Engineering a Nanobody Against Prokineticin Bm8-e

The target was prokineticin Bm8-e, a small, cysteine-rich protein from the toad Bombina maxima.

Target sequence: AVITGVCDRDAQCGSGTCCAASAFSRNIRFCVPLGNNGEECHPASHKVPYNGKRLSSLCPCNTGLTCPKSGEKFQCS

Starting nanobody: ELQLVESGGGLVQAGGSLTVSCAASGRLDNRYITAWSRQAPGKERELVAGILTNGETFYADTVKGRFTISRDNAKNTLYLQMNSLKPEDTAMYYCAAFKLRPGSGEPEAAYWGQGTQVTVSG

Backbone model:
């Protein structure tokens, strides 16, 4: 699976990953594994696959998980 | 503990070329995303170019086609060849070695050099 590859869109990444934006360069994106239990998430993230270029550095949560608010952050659970 | 030391910066005229180097105290291959970042006065630090753990390279759009990143694993040295330099390339150039945080495109702060200044006049 392509876990750390460079991409523009989800379709360029393997199963179980999304094409997330770099935290300090919006024009660089990496194929990143979907969030697992306890990992930070963004509640507005589009489901995989998203056809556009993601602006968020956070992938959606993995299958079977949701992105609820936990304290001051959103975390997969 | 990995230490990174940049060198090769200097003053160059617009349209010119310059190579900056980053010497590491240990192995870089297979362990880290290795990259060059830059920070100009009054601006945020930005990734310029990098090499993923699988060897794939990436470049910021502003430098693509003009800059080339490479790594000599035997010498534990990362290079950035900069061609067709422009005044807007003027910045402190930092070498970095890092891993991505789980579930995120956010670099985990691992190791940074002290920087080497590149100044493009003209």
């Amino acid at each position: 699976a392509v876990i750390t590859g460079v991409c523009d869109r989800d379709a360029q990444c393997g199963s179980g990953t999304c094409c997330a934006a770099s935290a300090f360069s919006r024009n660089i994106r990496f194929c990143v594994p979907l969030g697992n239990n306890g990992e930070e998430c963004h509640p507005a993230s589009h489901k995989v696959p998203y056809n556009g270029k993601r602006l968020s550095s956070l992938c959606p949560c993995n299958t079977g998980l949701t992105c609820p608010k936990s304290g001051e952050k959103f975390q997969c659970s | 503990e990995l230490q990174l030391v940049e060198s090769g910066g200097g003053l160059v005229q617009a349209g010119g070329s310059l190579t900056v180097s980053c010497a590491a105290s240990g192995r870089l291959d297979n362990r880290y995303i290795t990259a060059w970042s830059r920070q100009a006065p009054g601006k945020e630090r930005e990734l310029v170019a990098g090499i993923l753990t699988n060897g794939e390279t990436f470049y910021a759009d502003t430098v693509k086609g003009r800059f080339t990143i490479s790594r000599d694993n035997a010498k534990n040295t990362l290079y950035l060849q900069m061609n067709s330099l422009k005044p807007e390339d003027t910045a402190m150039y930092y070498c970095a070695a890092f891993k991505l945080r789980p579930g995120s495109g956010e670099p985990e702060a691992a190791y940074w050099g002290q920087g080497t200044q590149v100044t493009v006049s003209g």

The site comprised the target's N-terminal segment (Ala1 to Val6), a largely hydrophobic region including Phe24, Ile28 and Phe30, and loops carrying Glu39 and Ser57 to Cys59. Residues are numbered sequentially along each chain, not by an antibody scheme. All structures and outcomes were computed, and none was tested by experiment. Each mutant was compared with the parent, the best design up to that point.

1. The change E56Q replaced a CDR2 glutamate that grazed target Gly5 and Val6. After E56Q, the predicted affinity was higher, and the mutant became the parent. Gln56 made similarly light contact, now including target Thr4. Removing a charge beside this uncharged segment may have helped, although the contacts explained little.

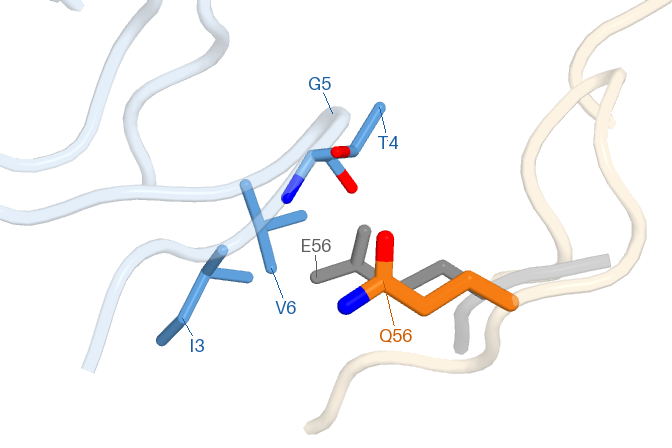
E56Q beside target Ile3 to Val6, with the old side chain gray, the new one orange and target residues blue. Only one of the repeated predictions is pictured each time, with dashes for its possible hydrogen bonds; only those that persist from model to model count as bonds in the text.

2. G103E and G105H altered two CDR3 glycines that made main-chain hydrogen bonds, Gly103 with target Pro33 and Cys59, and Gly105 with target Ala23 and Ser57. The pair appeared highly detrimental to predicted binding and was discarded. The mutant could not be placed reliably on the target. Backbones lying so close together probably left little room for large side chains.

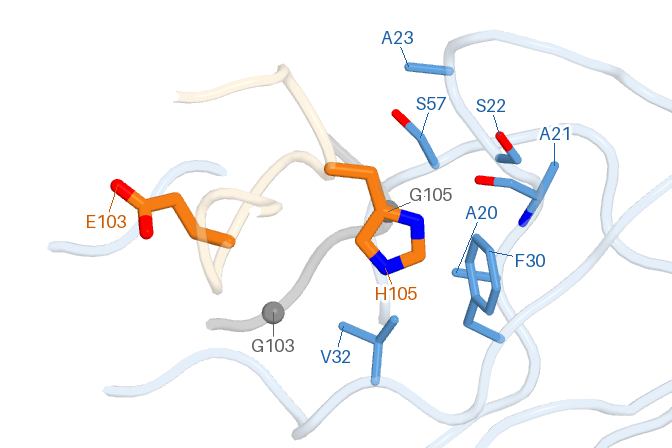
G103E and G105H with target Ala20 to Ala23, Phe30, Val32 and Ser57.

3. Y59G removed a CDR2 side chain with no lasting target contact, while F98Y added a hydroxyl to a CDR3 ring resting on target Phe24. In this mutant the binder's modelled hold was stronger, and both changes were kept. Tyr98 stayed on Phe24, and Gly59 remained out of contact. Binder Phe58 now also reached Phe24, while binder Leu100, Glu106 and Pro107 lost contacts, suggesting that the interface had resettled.

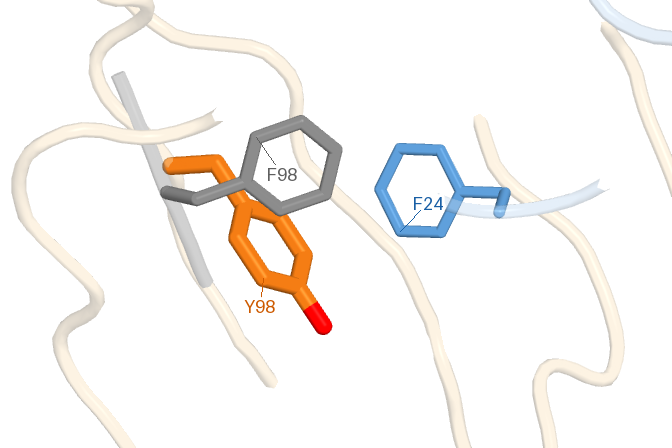
F98Y beside target Phe24.

4. L52Y replaced a CDR2 leucine nestled against target Ile3, Gly5 and Val6. Afterward the predicted affinity was far lower, so the parent stood. No dependable binding arrangement emerged. The longer, rigid tyrosine probably did not fit the space that leucine had filled.

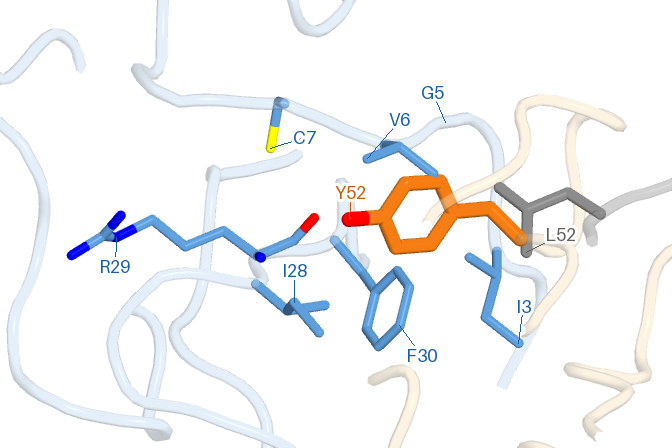
L52Y laid onto the parent's pose, near target Ile3, Gly5, Val6 and Phe30.

5. S104R and G105Y replaced the serine that hydrogen-bonded to the backbone of target Ser57 and the glycine paired with target Ala23 and Ser57. Together they appeared very harmful to modelled binding and were dropped. Arg104 lay against target Leu58 and Tyr105 against target Ile3, but the binder shifted, and its Asn30, Gln56 and Pro102 lost contacts. The new packing was apparently a poor exchange for hydrogen bonds.

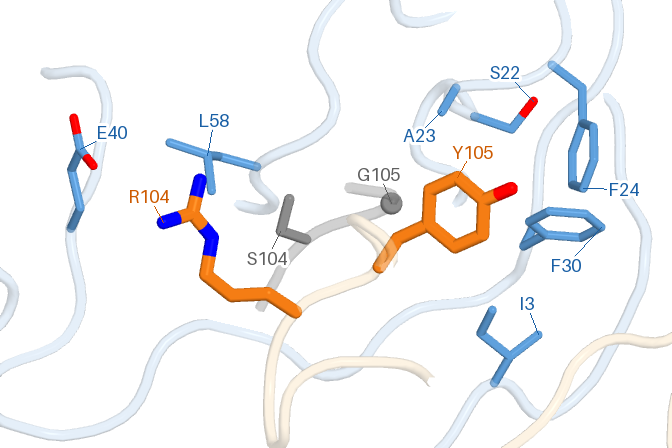
S104R and G105Y with target residues including Ile3, Ala23 and Leu58.

6. Y98F took the hydroxyl back off the ring touching target Phe24. The binder's predicted hold was essentially unchanged, and the parent kept Tyr98. Phe98 made the same contact, so the hydroxyl seemed dispensable. This pointed to Y59G as the likely source of the gain in mutant 3, perhaps through an effect on the shape of CDR2.

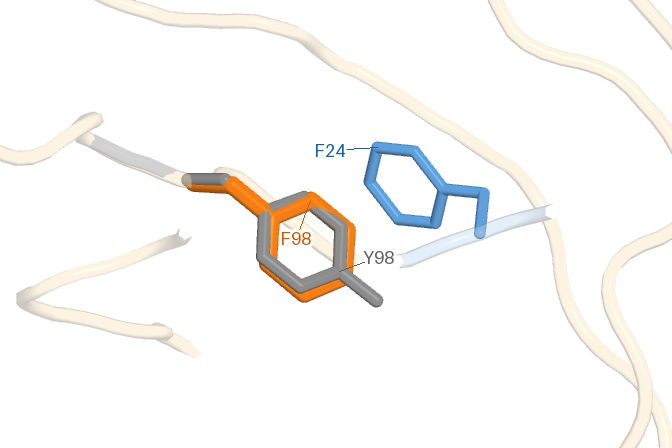
Y98F beside target Phe24.

7. G103L replaced the glycine whose main chain bonded to that of target Cys59. After this change the computed affinity was much lower, and glycine was retained. Leu103 found no stable partner, and the binder moved, losing contacts with target Ile3, Glu39 and Ser57. As mutant 2 had suggested, this position seemed unable to accommodate bulk.

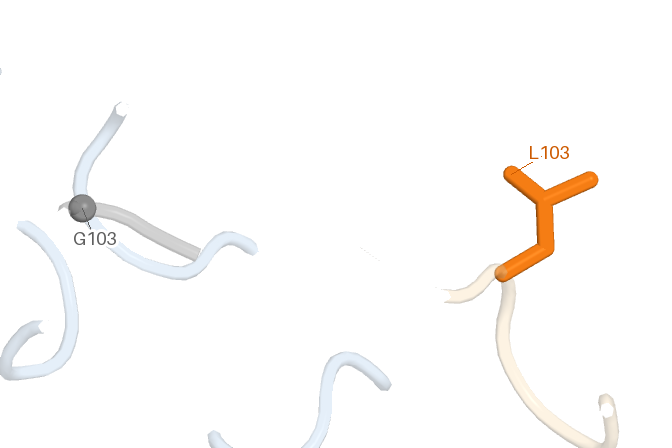
G103L with the parent laid onto the new pose and no target residue near enough to draw.

8. G105H, this time alone, altered the glycine bonded to the backbone of target Ala23 and Ser57. It appeared strongly detrimental to predicted binding and was rejected. His105 touched target Ile3 and Val32 and bonded to Ser57, but the pose shifted, and binder Asn30, Ile33 and Leu52 lost contacts with the target's N-terminal segment. A ring here, whether histidine or tyrosine, probably levered the binder out of place.

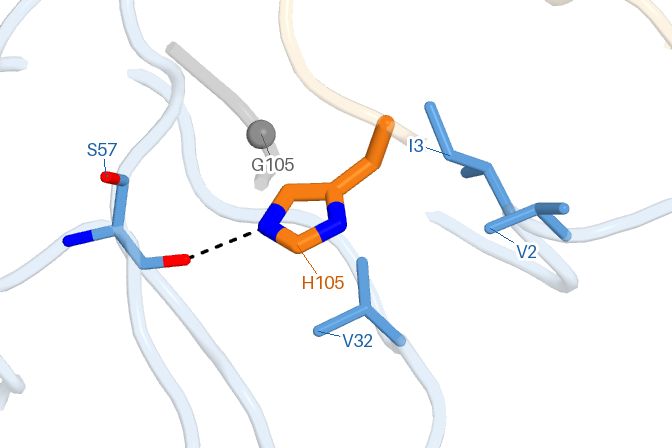
G105H near target Val2, Ile3, Val32 and Ser57, with the parent laid onto the new pose.

9. G59H changed a residue without lasting target contact, and S104T changed the serine bonded to target Ser57. The mutant's modelled hold was much weaker, and neither change was kept. His59 stayed out of contact, while Thr104 leaned on target Leu58 instead of making the hydrogen bond. The loss of either that bond or the flexibility of Gly59 could have been responsible.

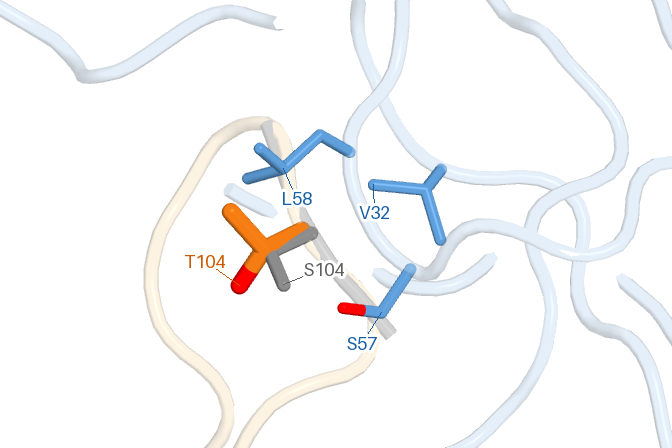
S104T with target Val32, Ser57 and Leu58.

10. L52R and L100G removed two leucines. Leu52 had covered target Ile3, Gly5 and Val6, while Leu100 had touched Ile3 and shared a backbone hydrogen bond with target Ala1. Predicted affinity fell sharply, and the parent stood. No trustworthy pose was found. A charge against a nonpolar surface and a missing hydrophobic side chain were both plausible causes.

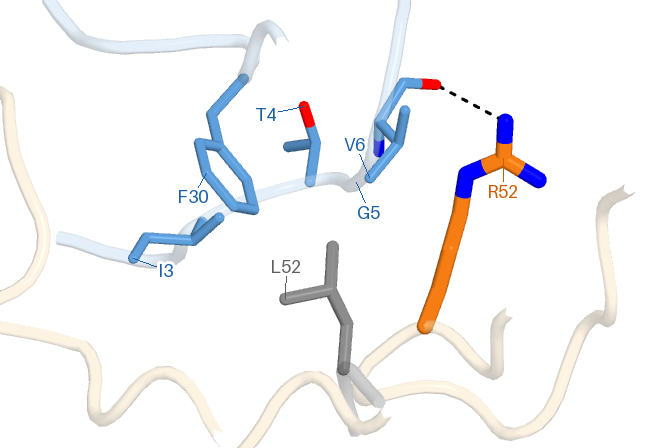
L52R with target Ile3 to Val6 and Phe30.

11. N30D and Q56N were made together. In CDR1, Asn30 had touched target Val2 and paired with the backbone of Ile3, while Gln56 had rested on target Gly5 and Val6, bonding to the latter's backbone. The pair appeared severely detrimental to computed binding and was discarded. Asp30 lost steady contact, and Asn56 only brushed target Thr4. The shorter amide may have lacked reach, or the new charge may have been unfavorable.

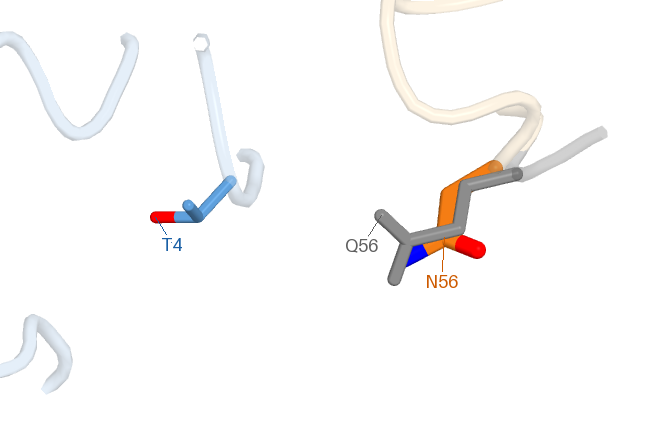
Q56N near target Thr4, with the parent laid onto the new pose.

12. T34M altered a CDR1 residue lacking stable target contact, and L100F replaced the leucine engaging target Ala1 and Ile3. The binder's predicted hold was stronger, and this mutant became the parent. Phe100 lay among target Val2, Ile3, Phe24 and Phe30, while Met34 remained out of contact. Binder Asn30 moved its backbone bond to target Val2, which Arg31 now touched, although Gln56 and Pro102 lost some packing. The ring plausibly filled a hydrophobic hollow better, but its effect was not separated from that of T34M.

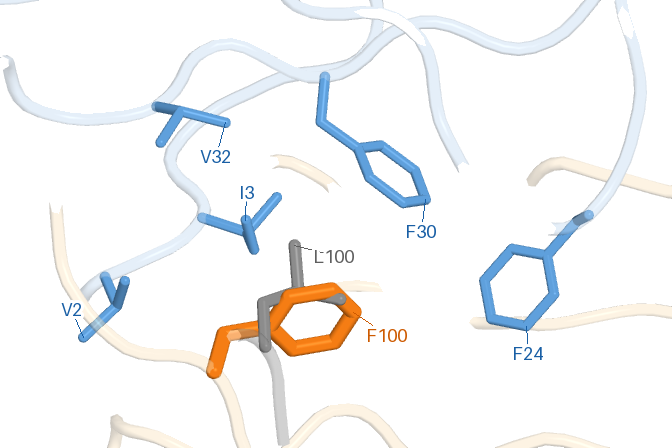
L100F among target Val2, Ile3, Phe24, Phe30 and Val32.

13. E106V replaced a CDR3 glutamate lying against target Ala23. After E106V, the modelled affinity was higher, and the change was carried forward. Val106 touched the same alanine, whose methyl group probably suited a small hydrophobic neighbor better than a charged one.

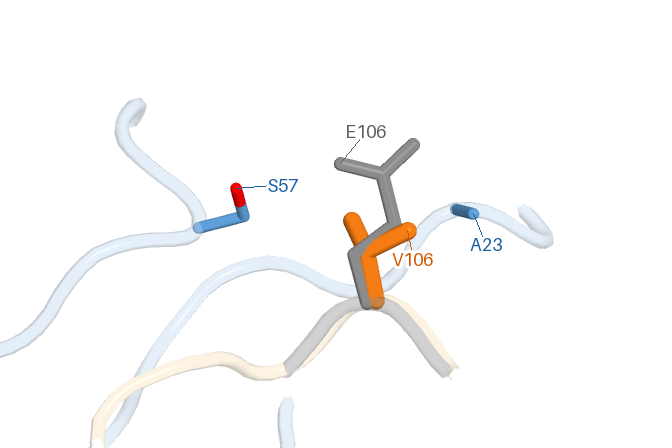
E106V with target Ala23 and Ser57.

14. F58V and Y98V removed two rings. Phe58 had spanned target Val6, Phe24, Ile28 and Phe30, and Tyr98 had met Phe24. The changes appeared very damaging to predicted binding and were rejected. The binder adopted a different pose, with Val58 disengaged and Val98 on target Ile28 and Phe30. One or both rings had probably helped to set its orientation.

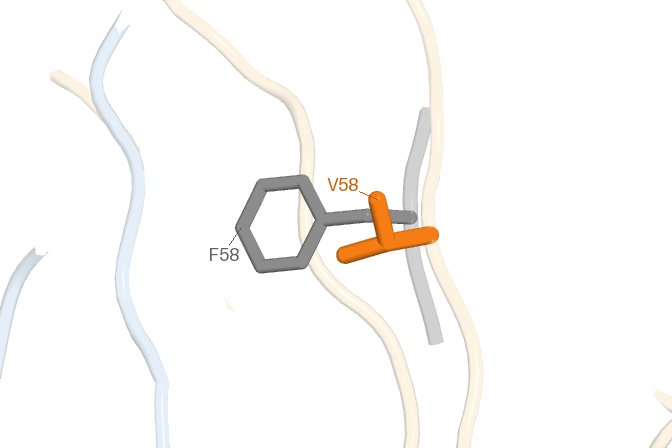
F58V with the parent laid onto the new pose and no target residue within drawing distance.

15. N30D and G103S changed the asparagine contacting target Ala1 and Val2 and the glycine bonded to target Pro33 and Cys59. The mutant's computed hold was weaker, so the parent remained. Ser103 preserved the backbone bonds, Asp30 bonded to target Ala1 instead of Val2, and binder Gly105 regained its bond to target Ala23. Binder Arg101, however, lost its salt bridge to target Glu39. That loss may have mattered, but it could not be assigned to either change.

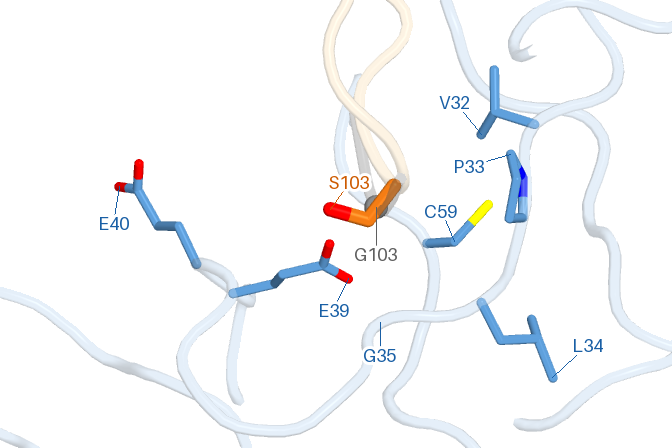
G103S with target residues including Pro33, Glu39 and Cys59.

16. F58V and V106W replaced the ring spanning target Val6, Phe24, Ile28 and Phe30 and the valine on target Ala23. The expected affinity was far lower, and both were dropped. Trp106 spread across target Ala20 to Ser22, Phe30, Val32 and Ser57, but Val58 reached only Val6, and CDR1 lost its contacts with target Val2. Tryptophan either failed to make up for the missing ring or caused crowding of its own.

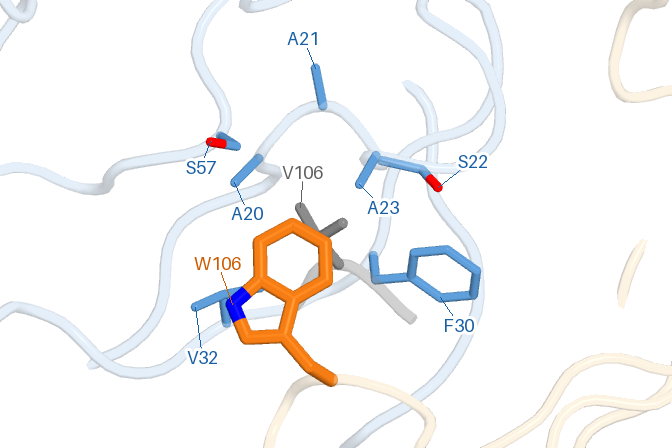
V106W near target Ala20 to Ala23, Phe30, Val32 and Ser57, with the parent laid onto the new pose.

17. P102G removed a CDR3 proline that rested on target Pro33. It appeared inconsequential for predicted binding and was not adopted. Gly102 only skimmed target Val2, Pro33 and Glu39. The salt bridge from binder Arg101 disappeared while the bond from Gly105 to target Ala23 returned, and these effects may have offset each other.

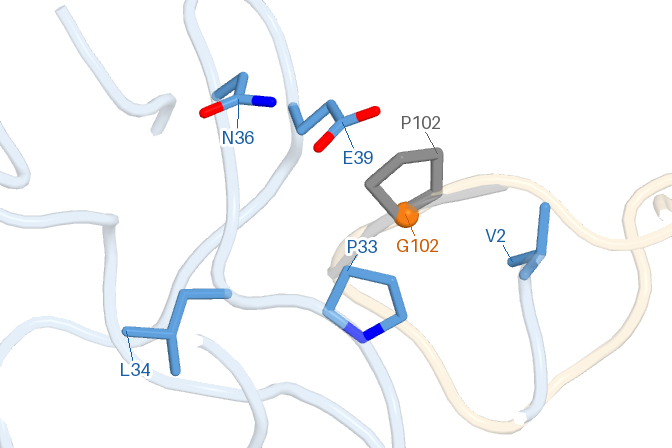
P102G with target residues including Val2, Pro33 and Glu39.

18. N30G replaced the asparagine that touched target Ala1 and paired with the backbone of Val2. The binder's modelled hold was about the same, and Asn30 stayed. Gly30 kept the bond to target Val2, suggesting that the main chain did the useful work at this position.

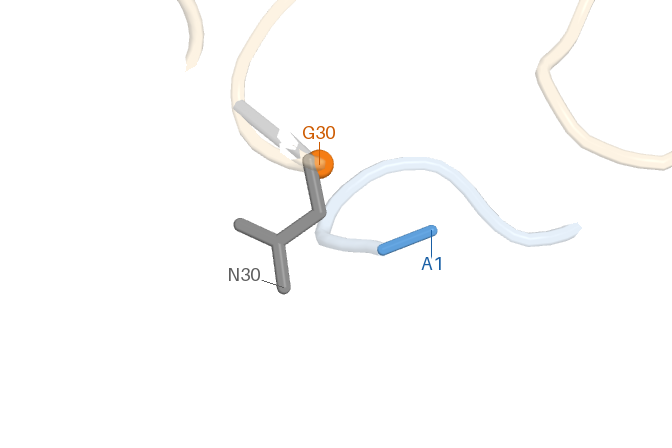
N30G beside target Ala1.

19. Y98T exchanged the ring on target Phe24 for a small polar side chain. After Y98T, the predicted affinity was much lower, and the change was rejected. Thr98 scarcely reached Phe24. Binder Ile33, Ala35 and Phe100 closed around that residue instead, while CDR1 lost contacts with target Ala1 and Val2. Since phenylalanine had served about as well as tyrosine, position 98 probably needed a ring.

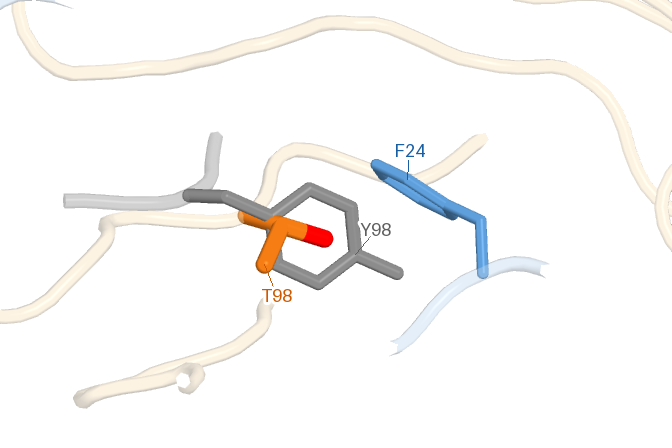
Y98T beside target Phe24.

The best design was mutant 13, which carried T34M, E56Q, Y59G, F98Y, L100F and E106V. It was predicted to bind far better than the starting nanobody, with a confidently modelled interface.

Final sequence: ELQLVESGGGLVQAGGSLTVSCAASGRLDNRYIMAWSRQAPGKERELVAGILTNGQTFGADTVKGRFTISRDNAKNTLYLQMNSLKPEDTAMYYCAAYKFRPGSGVPEAAYWGQGTQVTVSG

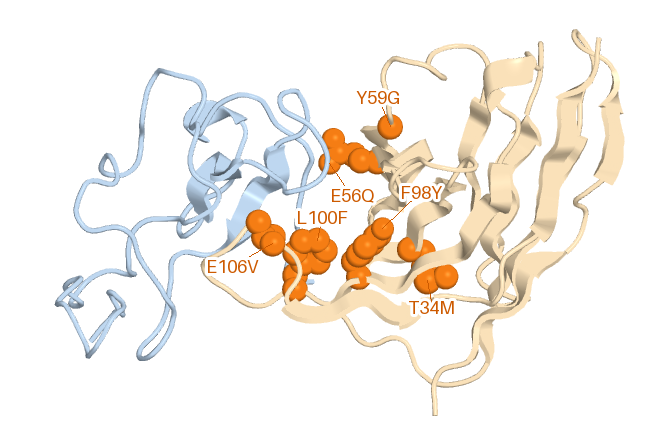
The final complex, with the target pale blue, the binder pale orange and side chains that differ from the start as orange spheres.

The predictions favored a binder that covered the target's hydrophobic surface with well-fitted nonpolar side chains. These were leucine at 52 against target Ile3, Gly5 and Val6, phenylalanine at 58 across target Val6, Phe24, Ile28 and Phe30, and tyrosine or phenylalanine at 98 on target Phe24. Binder Phe100, introduced only together with Met34, extended this cover. Glutamine at 56 and valine at 106 were preferred to glutamate, and glycine at 59 seemed to help indirectly.

They also favored close pairing of backbones, with binder Gly103 against target Pro33 and Cys59 and binder Gly105 against target Ser57, and with serine kept between them at 104. Binder positions 30 and 102 tolerated glycine. The clearest changes to avoid were bulky residues at 103 or 105, tyrosine at 52 and a small residue at 98. Arginine at 52, valine at 58, aspartate at 30 and replacements at 104 were also suspect, although each was tried only alongside another change. New contacts did not improve predicted binding when they came at the cost of displacing the binder.